# Side-chain requirements of a minibinder for a Streptomyces tetratricopeptide repeat protein

The target is a tetratricopeptide repeat protein from Streptomyces, and the sequence considered here may represent one domain of it.

Target sequence: AGDLGRAIPLLETTLTQREQILGDTHSNTLISRNNLAFAYQAAGDLERAIPLLETTLTQYEQILGDTHPDTLTSRNNLALAYQAAGDLERAIPLLETTLTQREQILGDTHPHTLTSRNNLVAARKTASAVQQPGTAISATAPDHKPPQTPPEQPV

The site lies mainly on helices, where exposed hydrophobic side chains sit among arginines and asparagines. Facing it is an 87-residue minibinder with four helices.

Starting design: DREITDEELETFFIELIIYRALKLGGEDSKSIFLKLFAQKSSLTEEEKEFLKSIKQEYLDSGDDQEEIFKKYEEEFSKFLAKVASRQ

The predicted pose of the binder on its target:
Amino acid sequence: AGDLGRAIPLLETTLTQREQILGDTHSNTLISRNNLAFAYQAAGDLERAIPLLETTLTQYEQILGDTHPDTLTSRNNLALAYQAAGDLERAIPLLETTLTQREQILGDTHPHTLTSRNNLVAARKTASAVQQPGTAISATAPDHKPPQTPPEQPV
Amino acid sequence: DREITDEELETFFIELIIYRALKLGGEDSKSIFLKLFAQKSSLTEEEKEFLKSIKQEYLDSGDDQEEIFKKYEEEFSKFLAKVASRQ
């Protein structure tokens, strides 16, 4: 509410200035876009958050690669935003990729991998219920794992 | 080397707490951000000068902002833990 109402305008101004001065692909511009997307998502403004999250993920994939922790965090955040928006057709592939990456990096029995698996299962059940409306399924549990801190590669 | 305005310092603090929230929290990221941001007005003058000195180094260095946050990550962790402990 009031907290985000102060933070969002400041982050919008910063992004606009960096886009204008530094360009769309500059690392500080990417940081600003990610920060603003986080603030919009925290405020529940998915219509504004999703385009920024899409851009952020694409740029992290290109610059850092598919398996970098910042890319995984960005992919997870976009999937959660799509899911919150009810766009399961877009959310599920991202949840699948996130699970595969966490299995590879953390192993099958790691709690964060298990959380990703449960989220994917729940998203699939919700998608099936939408096709058969007589069966309501609760929204998927959010990923309780914090985004992994990149060990050494900030942007 | 121009003066860092209050708005620039506030923005730098917001960016730092988002950086920290994303490193520590998936689902918890929003609550971590809100908890730290609520303490914005309680920063002491010493804490503001700490942030200003690092912001100035960032502006002078030409480094990416996250490189500066990584460089001072231990100091920022202690700073934010102290801020987070306030009522």

At the outset, binder helices 1 and 2 cover the target's Leu4, Ala7, Leu10, Leu11, Phe38 and Ala42, with salt bridges to its Arg6 and Arg18. Helices 3 and 4 and their connecting loop meet target Ser27, Asn28 and Ile31. All structures and binding effects described here are predicted rather than measured. Each round edits the best design so far and is judged against it.

## Helix 1 and its neighbours

Round 1 introduces Glu15Ile + Lys23Arg in binder helix 1. Glu15 forms a salt bridge with target Arg18, whereas Lys23 has no consistent partner. The predicted effect on binding is strongly negative, and the pair is discarded. The variant cannot be placed reliably on the target, plausibly because isoleucine leaves Arg18 without its countercharge.

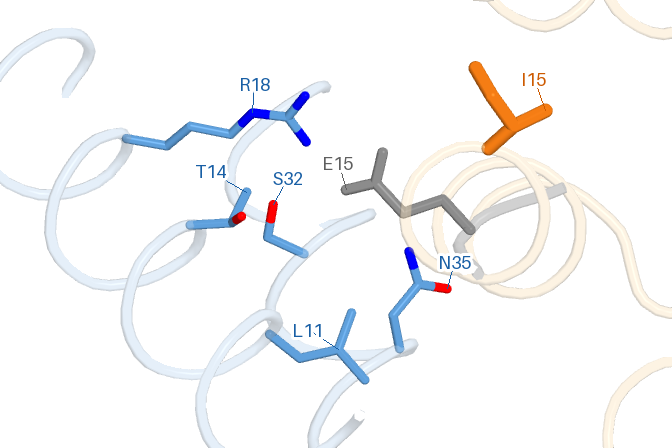
Glu15Ile near target Arg18 and Asn35, with the old side chain gray, the new one orange and target residues blue. Dashes in these pictures mark polar contacts in a single prediction; some don't hold up in repeat predictions, and the text doesn't count them.

Round 2 tests Glu15Lys + Ile18Leu, altering the same salt bridge and an isoleucine that rests against target Asn35 and Phe38. With these edits, the modelled complex seems far more loosely bound, and neither is kept. Again no dependable binding mode emerges. Lysine would be expected to repel Arg18, although leucine's different branching may also matter.

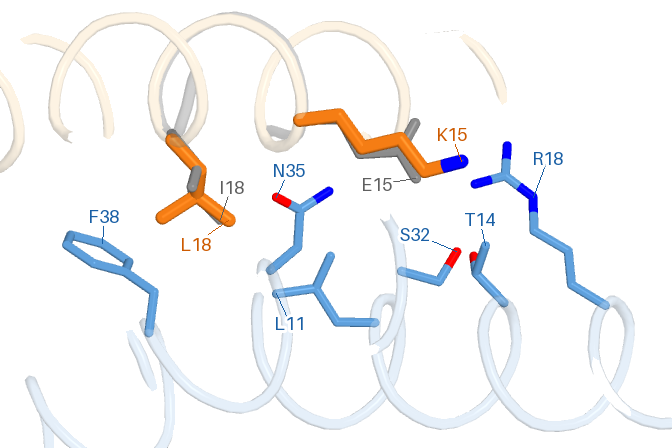
Glu15Lys + Ile18Leu beside target Arg18, Asn35 and Phe38.

Round 3 combines Ile14Trp + Phe37Tyr. Ile14 in helix 1 contacts target Ala7 and Leu11, and Phe37 in helix 2 contacts target Asp3 and Ala7. These enlargements leave predicted binding about as it is and are not adopted. In a shifted pose, Trp14 retains Ala7, while Tyr37 meets target Ala7, Ile8 and Ala43. Binder Phe33 exchanges target Leu4 for Ala42, suggesting that the bulk redistributes contact without improving it.

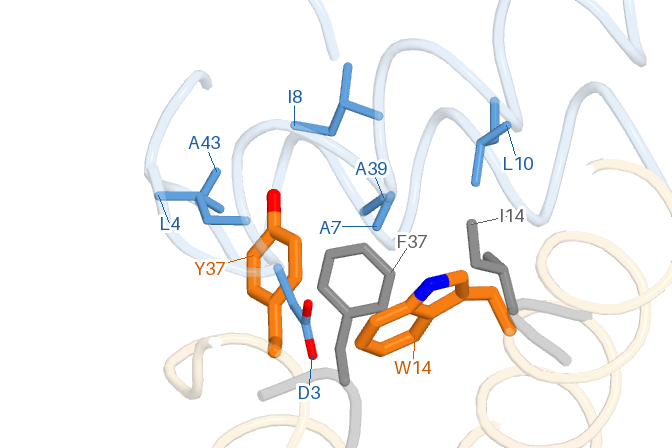
Ile14Trp + Phe37Tyr among target Asp3, Ala7, Ile8 and Ala43.

Round 4 makes Leu22Ile + Glu27Lys. Leu22, late in helix 1, lies against target Phe38, and Glu27 in the following loop makes no lasting contact. The computed effect is essentially neutral, so the starting design stands. Ile22 still meets Phe38, and binder Leu34 reaches target Leu4. The two isomers probably offer the aromatic ring a similar surface.

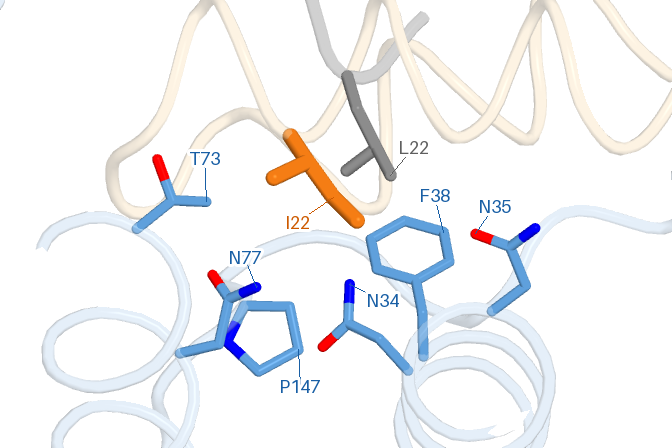
Leu22Ile near target Asn34, Phe38 and Asn77.

## The face along the target's first helix

Round 5 pairs Phe37Tyr + Glu67His, changing the ring beside target Asp3 and Ala7 and a helix 4 residue with no regular partner. The predicted complex seems more tightly bound, and this becomes the best design so far. Tyr37 keeps the same neighbours and His67 remains unengaged, but the pose adjusts: binder Ile14 reaches target Leu10, binder Leu34 meets target Leu4, and binder Lys40 forms a salt bridge with Asp3. A hydroxyl may suit this partly polar edge, though neither edit is tested alone.

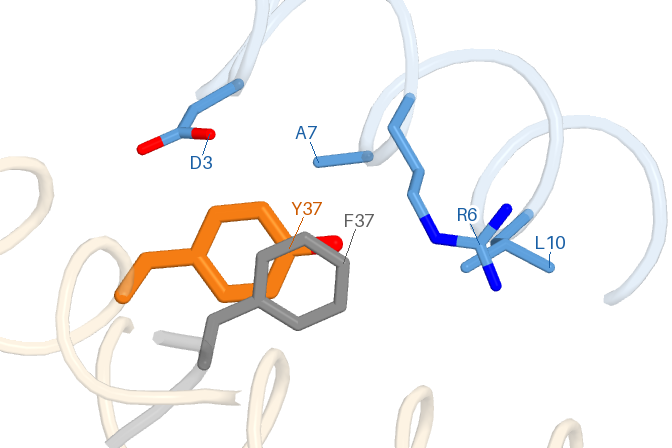
Phe37Tyr beside target Asp3, Arg6 and Ala7.

Round 6 applies Glu10Thr + Leu24His. Glu10 in helix 1 lies along target Arg6 and Leu10 and pairs with the arginine's charge, while Leu24 in the loop grazes target Thr115. These substitutions greatly weaken predicted binding and are dropped. Thr10 keeps only Leu10, and His24 finds no stable partner. Loss of the salt bridge is a likely cause.

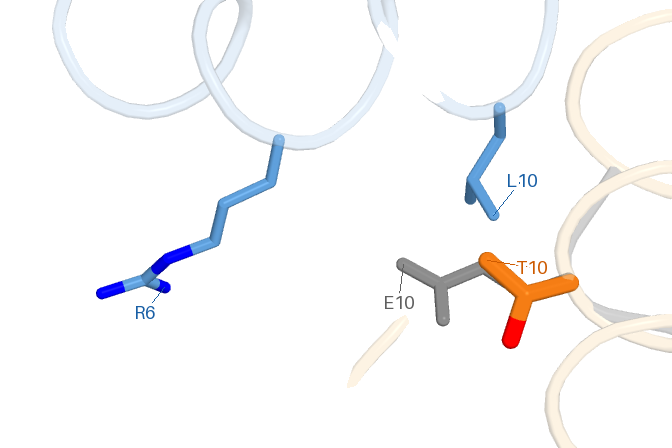
Glu10Thr opposite target Arg6 and Leu10.

Round 7 tries Glu10Arg + Phe33Tyr, reversing the charge beside target Arg6 and modifying a helix 2 ring that contacts target Leu4 and Phe38. The expected effect on binding is strongly negative, and both edits are set aside. The variant's position is too uncertain to assign contacts. Repulsion between arginines, a hydroxyl in hydrophobic surroundings, or both could be responsible.

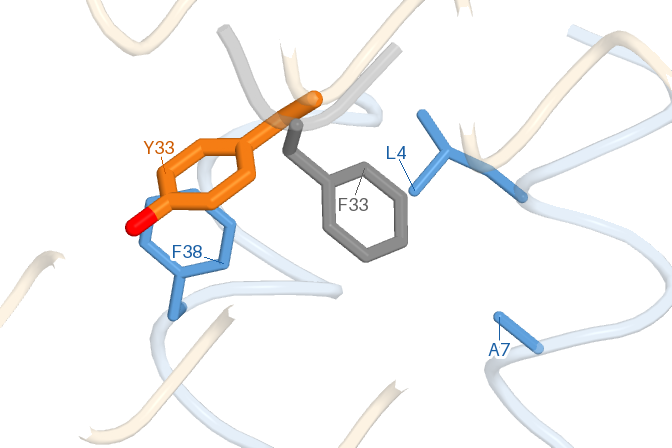
Phe33Tyr among target Leu4, Ala7 and Phe38.

Round 8 uses Glu10Arg + Leu24Val, again replacing the partner of target Arg6 and the leucine near target Thr115. With this pair, the modelled complex seems much more loosely bound, so the round 5 design remains. Arg10 touches only target Leu10, Val24 is unengaged, and binder Asp64 loses its hydrogen bond to target Ser27. Because binder Phe33 is intact here, suspicion of the charge reversal grows.

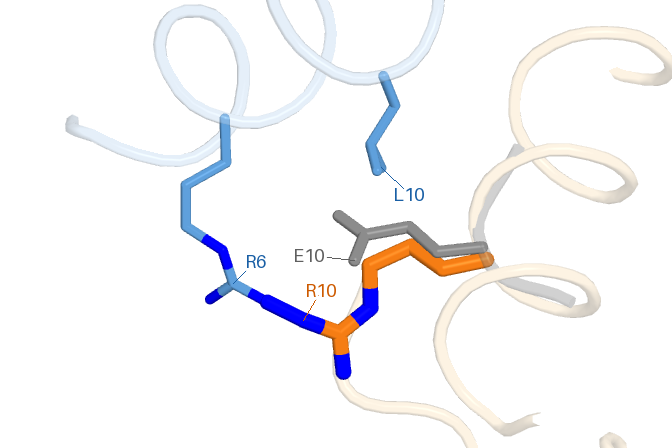
Glu10Arg next to target Arg6 and Leu10.

## Around the target's asparagines and Phe38

Round 9 introduces Leu22Gln + Glu66Asn. Leu22 now contacts target Phe38 and Asn77, and Glu66 in helix 4 sits near the like-charged target Asp70. The amide substitutions strengthen predicted binding and are carried forward. Gln22 stays against Phe38 while hydrogen bonding to target Asn34, and Asn66 rests on target Ile31. The gain may reflect a better polar match, relief of repulsion, or both.

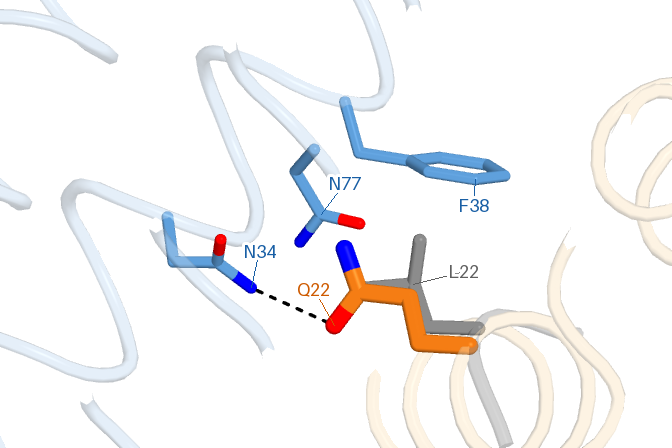
Leu22Gln with target Asn34, Phe38 and Asn77.

Round 10 tests Lys30Phe + Asp64Leu. Lys30 in helix 2 touches target Ala42 and hydrogen bonds to its backbone, while the loop residue Asp64 adjoins target Ser27. The predicted effect is about neutral, and the pair is not retained. Phe30 spreads over target Phe38, Gln41 and Ala42, and Leu64 stays by Ser27. Added packing may offset lost hydrogen bonding, including that between binder Tyr58 and target Arg18.

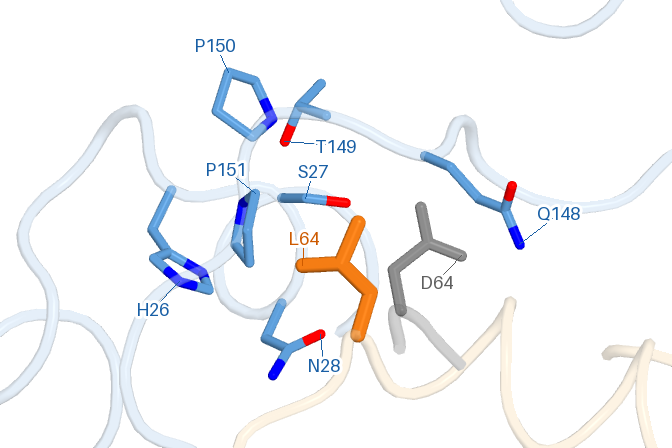
Asp64Leu near target His26, Ser27 and Asn28.

Round 11 places Glu7Phe + Ala21Phe on helix 1, where Glu7 contacts target Leu10 and Ala21 brushes target Phe38. With these rings, the computed complex seems far more loosely bound, and they are rejected. Phe7 still meets Leu10, while Phe21 holds no contact. These modest contact changes do not explain so large a loss.

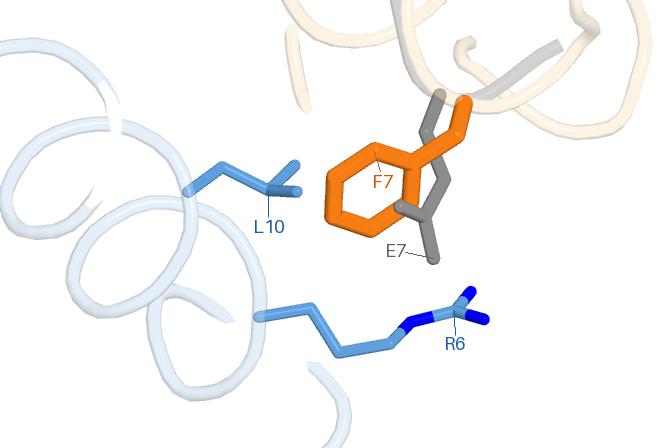
Glu7Phe beside target Arg6 and Leu10.

Round 12 makes Glu27Ile + Gln65Leu. Glu27 just reaches target Gln83, and Gln65 in helix 4 has a backbone hydrogen bond to target Asn28. The hydrophobic replacements leave predicted binding roughly unchanged and are not kept. Ile27 skims target Asn119, and Leu65 preserves the backbone bond and adds contact with target Ile31. Binder Tyr58 again loses its bond to target Arg18, perhaps cancelling any benefit.

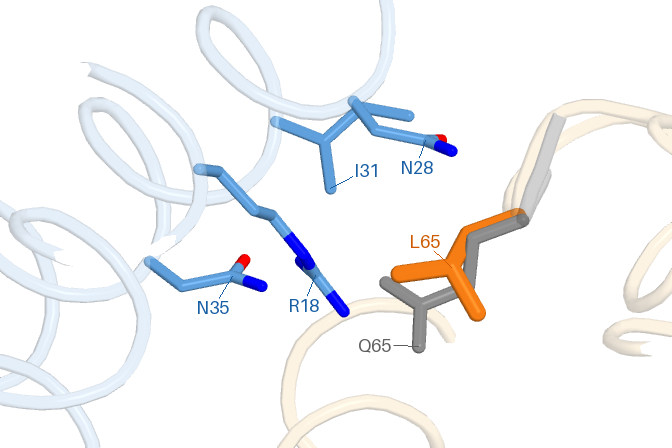
Gln65Leu among target Arg18, Asn28 and Ile31.

## The loop after helix 1 and the surrounding helices

Round 13 combines Gln22Ala + Gly25Asn. Gln22 engages target Asn34 and Phe38, whereas Gly25 in the loop has no settled partner. The modelled effect on binding is negative, so the round 9 design stands. Ala22 has only glancing contact with target Pro151 and Glu152, and Asn25 gains nothing. Alanine is probably too short to reach Phe38 as leucine, isoleucine and glutamine do, and replacing glycine may also constrain the loop.

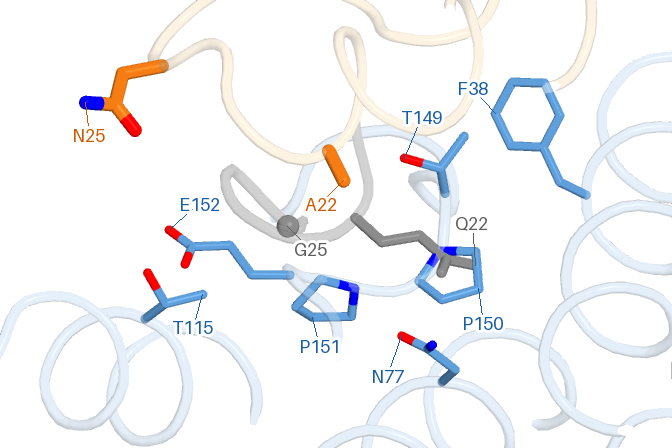
Gln22Ala + Gly25Asn with target Phe38, Asn77, Pro151 and Glu152.

Round 14 applies Leu24Ala + Lys30Val. Leu24 currently lacks a stable contact, and Lys30 touches and hydrogen bonds to target Ala42. With these edits, the predicted complex seems more tightly bound, and both are adopted. Val30 lies against target Phe38 and Ala42. The loop now hydrogen bonds through its backbone, from Ala24 to target Arg102 and from Gly25 to target Asn76 and Asn119. A smaller residue may let the loop approach more closely while valine supplies compact packing, but their contributions cannot be separated.

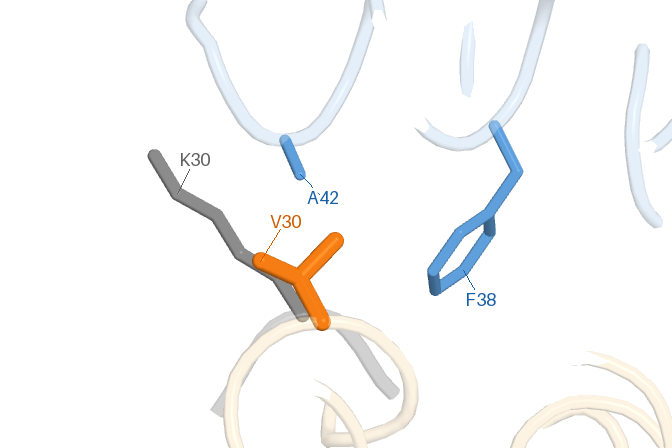
Lys30Val beside target Phe38 and Ala42.

Round 15 tries Glu10Lys + Tyr58Glu. Glu10 pairs with target Arg6, and Tyr58 in helix 3 hydrogen bonds to target Arg18 and Asn28. These charge changes weaken predicted binding and are discarded. Glu58 forms a salt bridge with Arg18, but Lys10 merely grazes target Leu10, and binder Gly25 and Glu27 lose their hydrogen bonds. The new ion pair apparently cannot repay these losses.

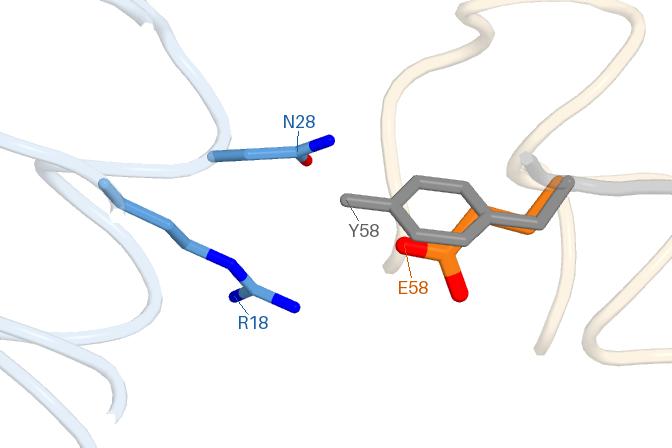
Tyr58Glu facing target Arg18 and Asn28.

Round 16 introduces Glu10Gly + Glu27Met, replacing the partner of target Arg6 and a loop residue now hydrogen bonded to target Gln83. The computed effect is negative, and neither edit is carried forward. Met27 contacts target Ala122 and makes a backbone hydrogen bond to target Asn119, while Gly10 disengages. As with the other replacements of Glu10, the missing salt bridge is a plausible cause, despite contacts gained elsewhere.

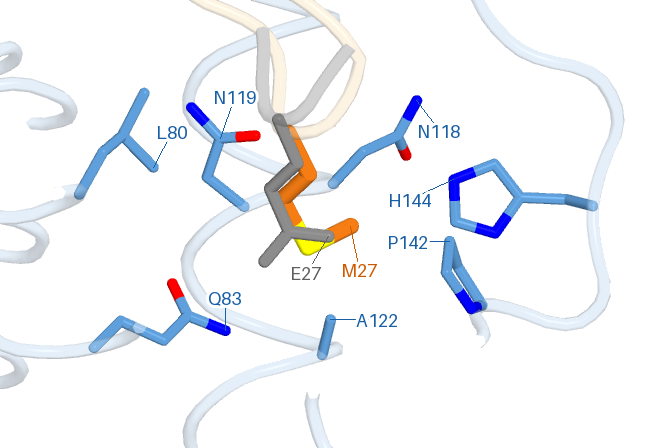
Glu27Met near target Gln83, Asn119 and Ala122.

Round 17 tests Ile18Lys + Gly26Ser. Ile18 sits against target Asn35 and Phe38, and Gly26 in the loop lightly contacts target Leu80, Thr115 and Asn119. With this pair, the modelled complex seems far more loosely bound, and the edits are dropped. No reliable arrangement is obtained. Burying a charge beside Phe38 is likely costly, though serine could also disturb the loop.

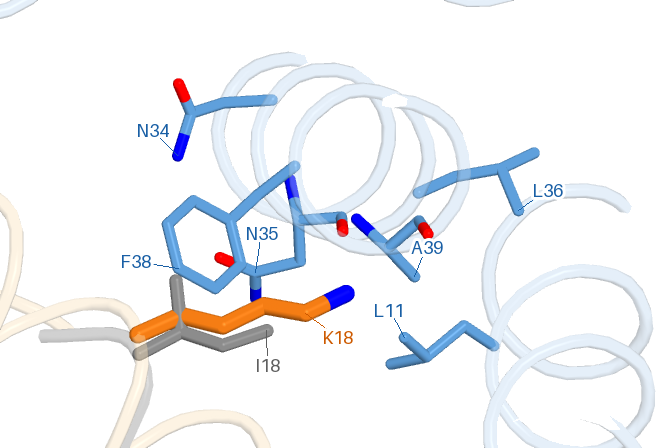
Ile18Lys among target Leu11, Asn35 and Phe38.

## The interface as a whole

The best design overall comes from round 14 and carries Leu22Gln + Leu24Ala + Lys30Val + Phe37Tyr + Glu66Asn + Glu67His. It is predicted to bind far better than the starting design, with a confidently modelled interface.

Final design: DREITDEELETFFIELIIYRAQKAGGEDSVSIFLKLYAQKSSLTEEEKEFLKSIKQEYLDSGDDQNHIFKKYEEEFSKFLAKVASRQ

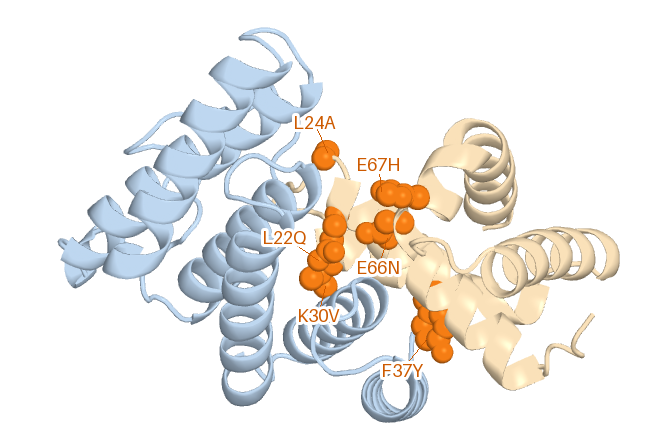
The final complex, with the target pale blue, the binder pale orange and side chains that differ from the start as orange spheres.

The predictions favor a hydrophobic centre flanked by complementary charges, although paired edits make each positional preference an inference. Binder Glu10 and Glu15 supply acids for target Arg6 and Arg18. Binder Ile14, Ile18, Val30, Phe33, Leu34 and Tyr37 provide aliphatic and aromatic cover for target Leu4, Ala7, Leu11, Phe38 and Ala42.

Around this centre, the predictions favor a side chain at binder position 22 that can both reach Phe38 and hydrogen bond to the target's asparagines, followed by small residues at positions 24 to 26 that leave the loop backbone accessible. They also favor keeping binder Tyr58 beside target Arg18 and Asn28, and a neutral residue at position 66 near target Asp70. They argue against removing or reversing the charges at positions 10 and 15, placing a charge at 18, truncating 22, or adding aromatic bulk at 7 and 21 together.